# A nanobody against a streptococcal winged helix-turn-helix regulator

The starting design was a nanobody modelled with its CDR2 and CDR3 loops against a winged helix-turn-helix transcriptional regulator from Streptococcus. All structures here were computed, and the outcomes reflect predicted scores rather than measured affinities.

Target: MSVKQLHCQLKRLKTDFDLFASQLARTHDVEHLAGPQGQTLGYLYHHQDEEIFVKDIMREIGISKSVASSLMKRMEKNGFIALVASQKDKRYKQVVLTDLGLLKAEKLKTFFQVLHQNLLTGISQEDLAVAMKVMTQIHHNIQERNRNE

Starting nanobody: QVQLQESGGGLVQAGGSLTLSCAVSGLISSVKVVGWFRQAPGKEREFVAAIFLKEGFAYYTDSVKGRFTISRDNAKNTVFLQMNSLKPEDTAVYYCAAALDLGRPLSRYSSAADYWGQGTQVTVSS

Folding the sequences together gives this model.
Amino acid sequence: MSVKQLHCQLKRLKTDFDLFASQLARTHDVEHLAGPQGQTLGYLYHHQDEEIFVKDIMREIGISKSVASSLMKRMEKNGFIALVASQKDKRYKQVVLTDLGLLKAEKLKTFFQVLHQNLLTGISQEDLAVAMKVMTQIHHNIQERNRNE
Amino acid sequence: QVQLQESGGGLVQAGGSLTLSCAVSGLISSVKVVGWFRQAPGKEREFVAAIFLKEGFAYYTDSVKGRFTISRDNAKNTVFLQMNSLKPEDTAVYYCAAALDLGRPLSRYSSAADYWGQGTQVTVSS
Repeated sequence: MSVKQLHCQLKRLKTDFDLFASQLARTHDVEHLAGPQGQTLGYLYHHQDEEIFVKDIMREIGISKSVASSLMKRMEKNGFIALVASQKDKRYKQVVLTDLGLLKAEKLKTFFQVLHQNLLTGISQEDLAVAMKVMTQIHHNIQERNRNE
Repeated sequence: QVQLQESGGGLVQAGGSLTLSCAVSGLISSVKVVGWFRQAPGKEREFVAAIFLKEGFAYYTDSVKGRFTISRDNAKNTVFLQMNSLKPEDTAVYYCAAALDLGRPLSRYSSAADYWGQGTQVTVSS
């Protein structure tokens, strides 16, 4: 296999994957939820019995205070969360899912299940492991070149 | 413009089962979520379960998970609460509630409910 053939296959795979994932996300009503909003929805979904604060989300997702502030504003504007006074200390506000947020979290869970099933049909765990090893090595080789140039 | 009518309450022995029904009428197309709440003597009203009418997704308070099932029949505009393995602590008046939007969650805010039924008594004897 030539380097040109590998490049063409990777480019086509990325293009086809992006199109498929975008269409699937639209079908599942979870467009634009693959990033931090989706991570936050999942975290809140699994911790509904606890008071969750912005600092907990910062720690869970690994984001700065300024990024978290912007994220909370965007999610609140989108109707996914509400900031409400803590029952334990009214000086602080906890982050809670709205019913829309809860529904989106459930749809997102289903989306990832369908995505996984569609991508891995006909692929053994052994073949997948080999493919991941190969891709990791190729990525490393490229990074070594970039670092030396 | 939305009316809710509960039925199916009664007296049952511990370990027994009951099915509650909530008939929804009026401007039914505006209802997004239907839920069940309960109020025991001397206690505050508490959330039991809710279902999204379009999607069919359901969620529950922890004390009833695995014992209670909420479901819907959209052809009959009815929501059901199947209560199994009943305990004396489940004794309460059960209220059906409807929300017209997907705002604050019914599980935390009963004020998110726009319409309420009159309630049906469930009594679980030991």

Numbering is sequential along each chain, with no antibody scheme. In CDR2, F52 lay against target D99 and L103, F57 covered target L102 and E106, E55 formed a salt bridge with target K107, and Y59 hydrogen-bonded to target D99. In CDR3, L102 and G103 made backbone hydrogen bonds to the helix carrying target D99, while R108 and Y109 reached target Q94 and V84. All swaps were in the nanobody, and each variant was built from and compared with the current lead.

## Both loops around target D99

The first variant combined Y59M and L102F and was far inferior by the score. No reliable binding mode emerged. Methionine could not reproduce the tyrosine's hydrogen bond to target D99, and phenylalanine may have crowded the spot where the nanobody backbone met target D99 and L100. Either could have been responsible, and the starting design stayed.

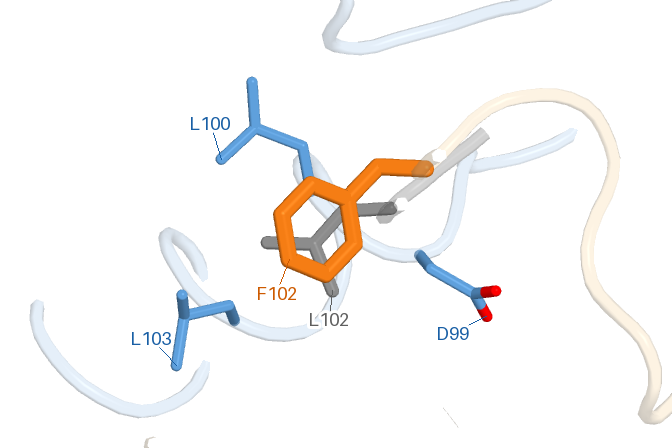
L102F beside target D99, L100 and L103, with the old side chain in gray, the new one in orange and target residues in blue. Only one of the repeated predictions is pictured each time, with dashes for its possible hydrogen bonds; the discussion ignores those that don't recur across predictions.

L106H, in CDR3, was predicted to be advantageous and became the current lead. The leucine had only grazed target D99. Histidine hydrogen-bonded to that residue, leaned on target L102 and paired its backbone with target L97. The loop seemed to reseat: R104 replaced G103 as a backbone partner of target D99, P105 settled on target A82 and V84, and R108 and Y109 lost their original contacts.

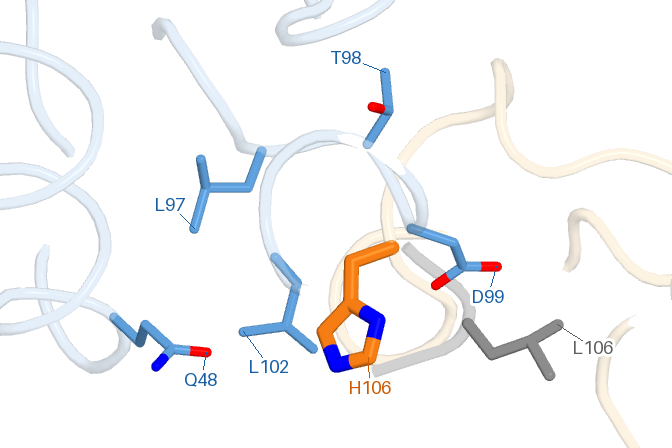
L106H near target Q48, L97, T98, D99 and L102, with the old binder laid onto the new pose.

Together, F52L, A99K and L102I were superior by the score, and all were carried forward. Where alanine had made no lasting contact, nanobody K99 formed a salt bridge with target D99. L52 still covered target D99 and L103, and I102 kept the backbone bonds and the contact with target L100. Nanobody V33 and Y59 closed in on target D99, although H106 lost its hydrogen bond there. The new charge pair was a plausible source of the gain, but it was not tested alone.

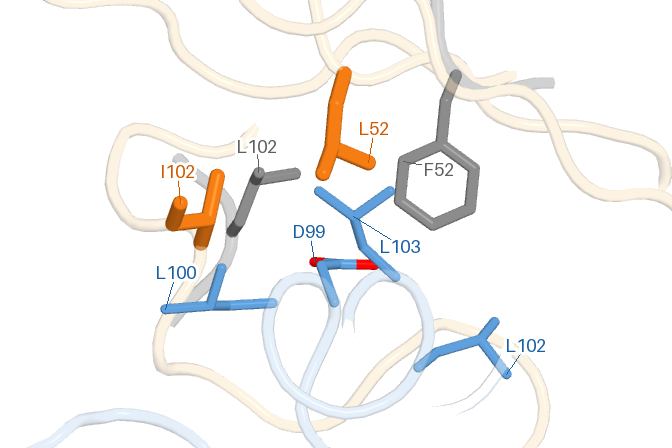
L102I and F52L with target D99, L100, L102 and L103.

L52Y alone was predicted to be severely damaging. The complex could no longer be placed with confidence. Leucine had fitted against target D99 and L103, and since phenylalanine had also been accommodated earlier, tyrosine's extra length and buried hydroxyl were likelier problems than the ring itself.

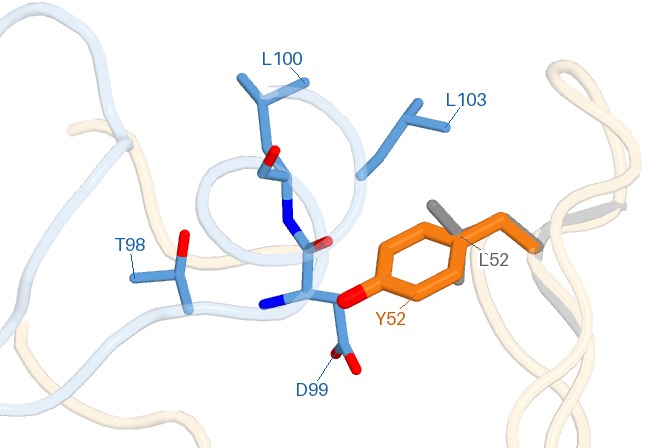
L52Y near target T98, D99, L100 and L103, with the variant laid onto the earlier design's pose.

The variant with L52F, I102L and H106M came out inferior by the score. The restored F52 and L102 still touched the target helix, but methionine lost everything H106 had held, including the backbone bond to target L97 and a hydrogen bond to target Q48. G103, R108 and Y109 returned to their starting contacts, suggesting that position 106 influenced how the whole loop sat.

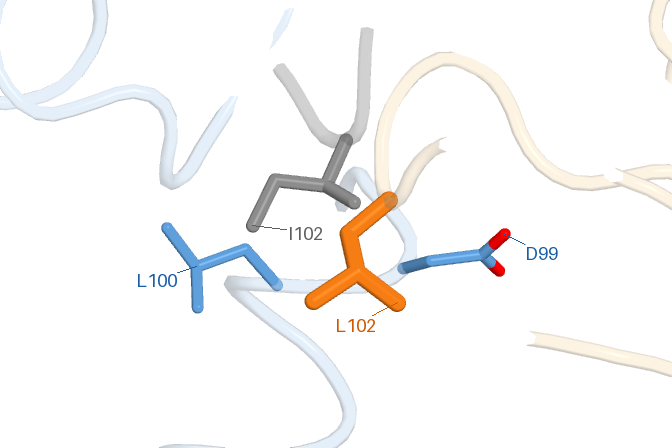
I102L against target D99 and L100.

K99A, I102L and Y109G were collectively predicted to be damaging. Alanine gave up the salt bridge to target D99, and glycine removed a ring that had come to rest on target Q48 and V96. Nanobody L102 preserved the backbone bonds, so the two truncations seemed the likelier causes.

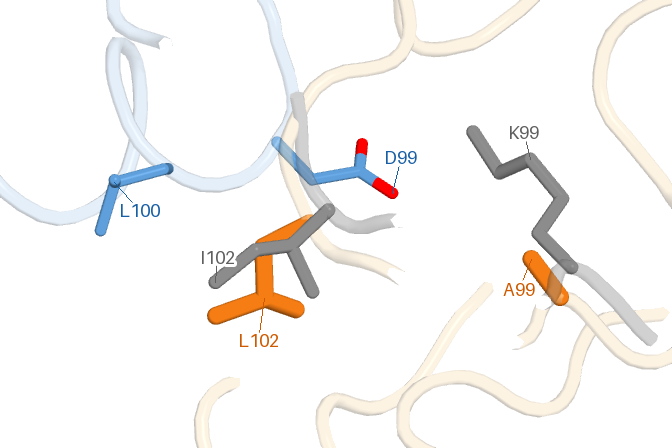
I102L and K99A beside target D99 and L100.

Pairing K99D with I102W was far inferior by the score. The model found no dependable pose. An acid now stood where lysine had complemented target D99, which would be expected to repel it, and tryptophan brought considerable bulk beside target L100. Their effects could not be separated.

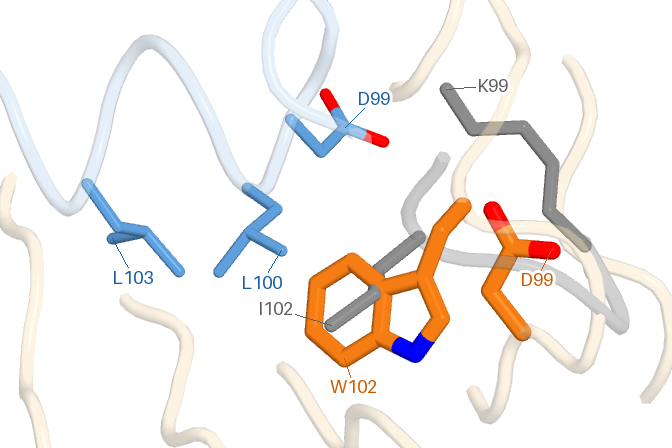
I102W and K99D near target D99, L100 and L103.

## The outer contacts of CDR3 and the target helix

Y109F was predicted to be tolerated, with essentially no change, and the current lead kept its tyrosine. Phenylalanine lay against target Q48 and V96 just as tyrosine had, so the hydroxyl appeared dispensable.

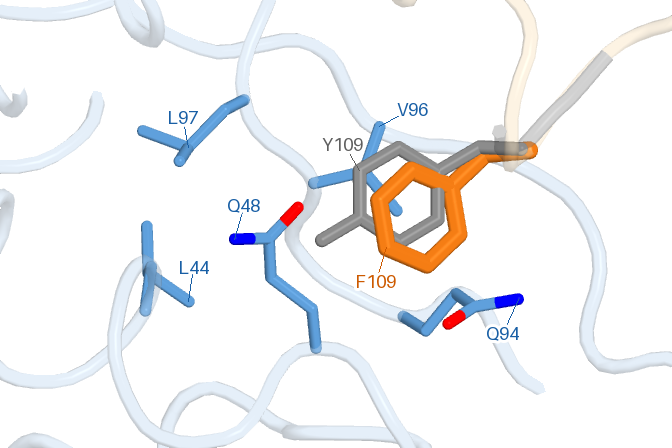
Y109F among target L44, Q48, Q94, V96 and L97.

For Y59G with D101N, the prediction was severe damage. The binding mode became uncertain. Nanobody D101 had only brushed target D99, whereas Y59 had hydrogen-bonded to it and covered target L102. Losing the tyrosine was the more obvious explanation, though D101 might have helped shape CDR3.

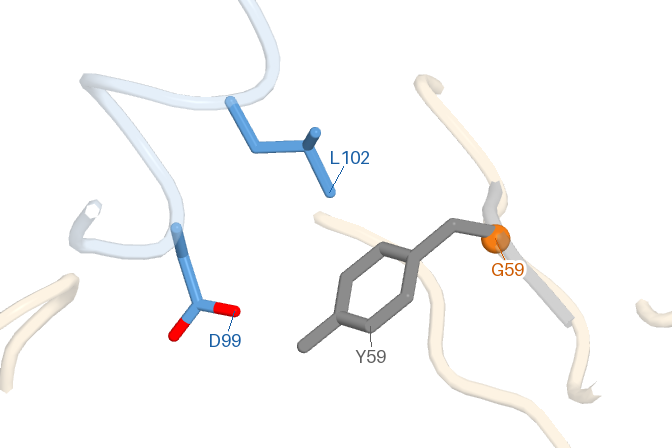
Y59G near target D99 and L102, with the variant laid onto the earlier design's pose.

The combination of R104N and Y109N was far inferior by the score. N104 lost the backbone bond to target D99, N109 no longer held target Q48 and V96, and nanobody Y59 lost its packing against target D99. A small polar amide was probably a poor substitute for the ring, though either swap could have loosened the loop.

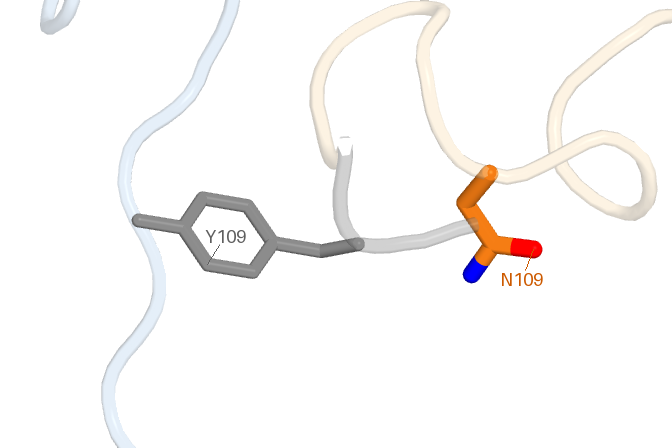
Y109N with the old binder laid onto the new pose, and no target residue close enough to be drawn.

On its own, H106K was predicted to be strongly damaging. The pose shifted, and lysine kept neither the hydrogen bonds to target Q48 and L97 nor the packing along target L97, T98, D99 and L102. Nearness to an aspartate was apparently not enough to make a positive charge useful. Like leucine and methionine, this flexible side chain may have fitted poorly where the backbones needed to meet.

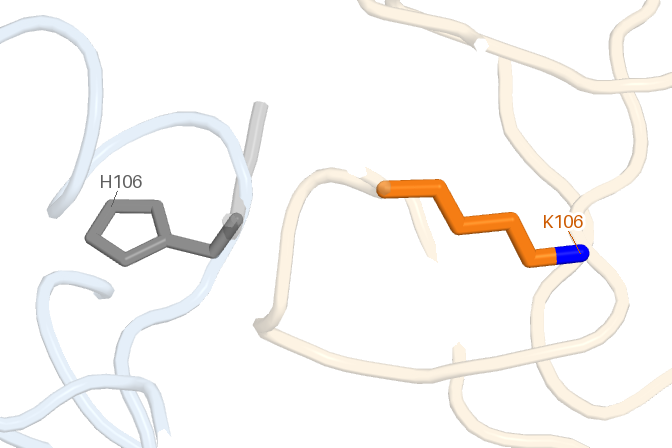
H106K with the old binder laid onto the new pose, and no target residue near enough to show.

## CDR2 along the helix face

E55F plus R108E proved far inferior by the score. No trustworthy arrangement of the chains was found. In the current lead, E55 had touched target L103 and R108 had hydrogen-bonded to target Q48. Reversing the charge at 108 plausibly broke that bond, and a ring at 55 offered no rescue, although its own effect remained unknown.

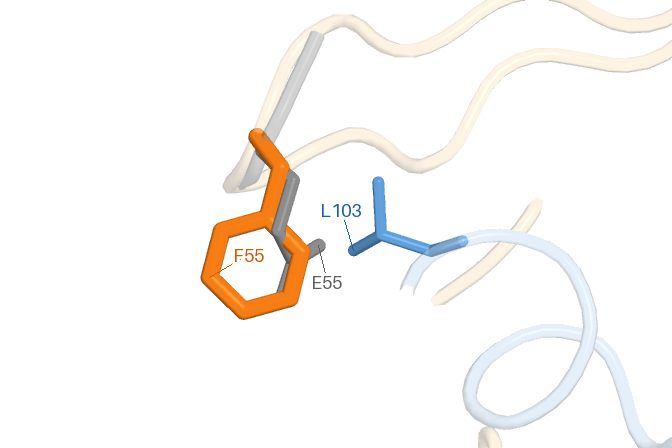
E55F beside target L103, with the variant laid onto the earlier design's pose.

A variant carrying L52F, F57Y and Y109M was predicted to be heavily damaging. Its placement was unreliable. The swaps altered nonpolar contacts across the site: L52 at target L103, F57 across target L102, L103 and E106, and Y109 at target V96. F52 had been accommodated before, which cast more suspicion on the other two.

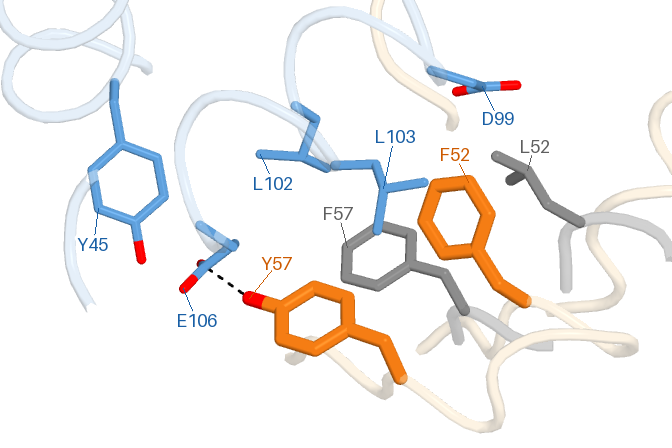
F57Y and L52F with target Y45, D99, L102, L103 and E106.

With L52K and K99Q, the design was again far inferior by the score. It lacked a well-defined pose. Glutamine could not maintain the salt bridge to target D99, and the lysine at 52 evidently did not compensate, perhaps because it put a charge against the hydrophobic target L103.

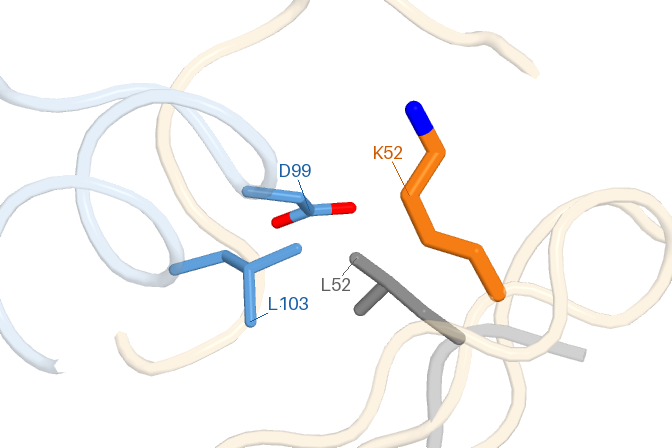
L52K next to target D99 and L103.

F57Y, R104S and S107V were jointly predicted to be very damaging. Y57 kept target L103 and E106 but lost target L102, while nanobody L52 and Y59 stopped packing against target D99. S104 retained the backbone bond and V107 stayed peripheral. The changed contacts pointed toward a disturbed CDR2, without isolating F57Y as the cause.

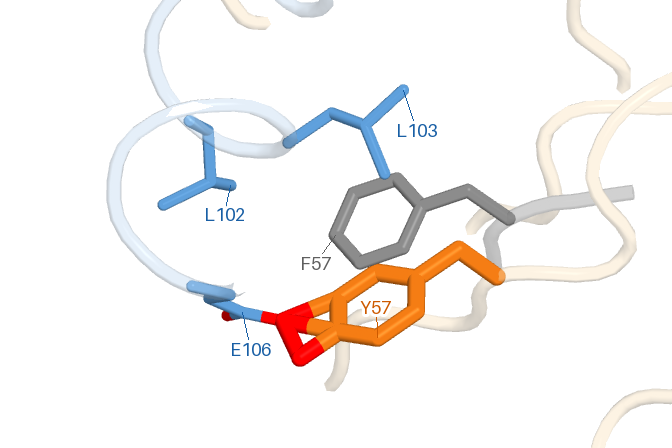
F57Y against target L102, L103 and E106.

## The CDR3 backbone and its neighbors

L52I, I102Y and S107G gave a variant far inferior by the score. I52 still met target D99 and L103, Y102 kept its backbone bonds to target D99 and L100, and G107, like serine, only skimmed the target. The contacts did not explain the drop.

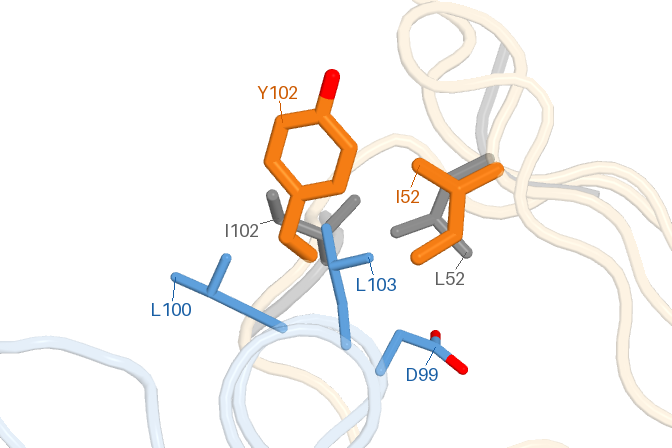
I102Y and L52I beside target D99, L100 and L103.

The prediction for E55Y, G103R and R104K was severe damage. No convincing complex was obtained. G103 had sat just off target G79 and T98, next to the R104 backbone bond with target D99. Arginine might have lacked room there or disfavored a turn that glycine allowed, but the other swaps could also have contributed.

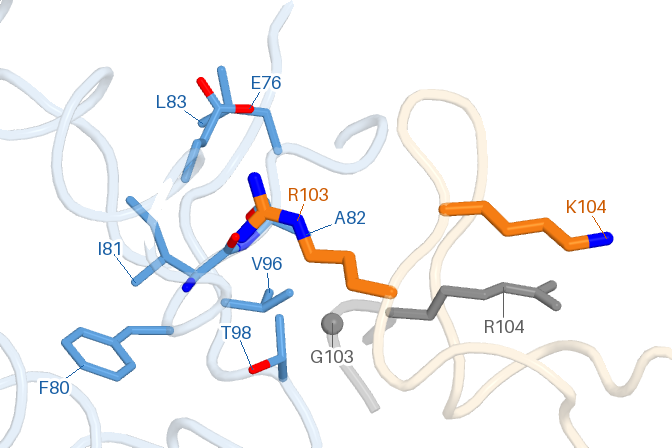
G103R and R104K near target E76, F80, A82, V96 and T98, with the variant laid onto the earlier design's pose.

H106A with S107N was superior by the score and became the current lead. Alanine gave up histidine's packing and its hydrogen bond to target Q48, yet kept the backbone bond to target L97. N107, like serine, made only marginal contact with target D99. The contacts did not account for the gain, but they suggested that backbone placement at 106 mattered more than the histidine ring.

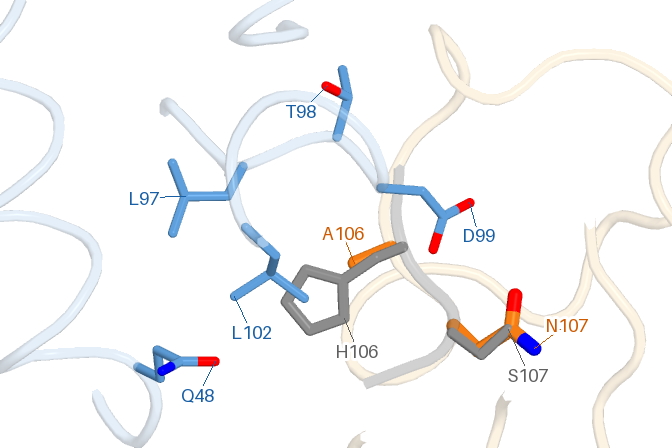
H106A and S107N with target Q48, L97, T98, D99 and L102.

## The whole interface

That variant was the best overall, far superior to the start by the score and with a confidently predicted interface. It carried F52L, A99K, L102I, L106A and S107N.

Final nanobody: QVQLQESGGGLVQAGGSLTLSCAVSGLISSVKVVGWFRQAPGKEREFVAAILLKEGFAYYTDSVKGRFTISRDNAKNTVFLQMNSLKPEDTAVYYCAAKLDIGRPANRYSSAADYWGQGTQVTVSS

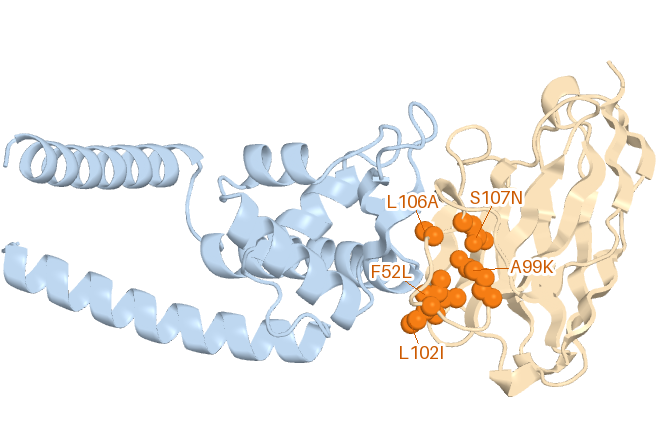
The whole final complex, with the target in pale blue, the binder in pale orange and side chains that differ from the start as orange spheres.

The predictions favored a binder organized around target D99, with a lysine at nanobody position 99 for the salt bridge and Y59 for a hydrogen bond. They also favored CDR3 backbone bonds from positions 102, 104 and 106 to target L97, D99 and L100. Alanine or histidine at 106 supported that arrangement, while leucine, methionine and lysine did not.

Around this polar center, the preferred side chains were nonpolar: L52 and F57 over target L102 and L103, I102 against target L100, P105 on target A82, V84 and V96, and tyrosine or phenylalanine at 109. R108 held the edge at target Q48.

The clearest swaps to avoid were L52Y and H106K, each predicted to be strongly damaging alone. Aromatics at 102, tyrosine at 57, replacement of Y59 or G103, and loss of the positive charge at 99 or 108 were also disfavored, though only in combination with other swaps.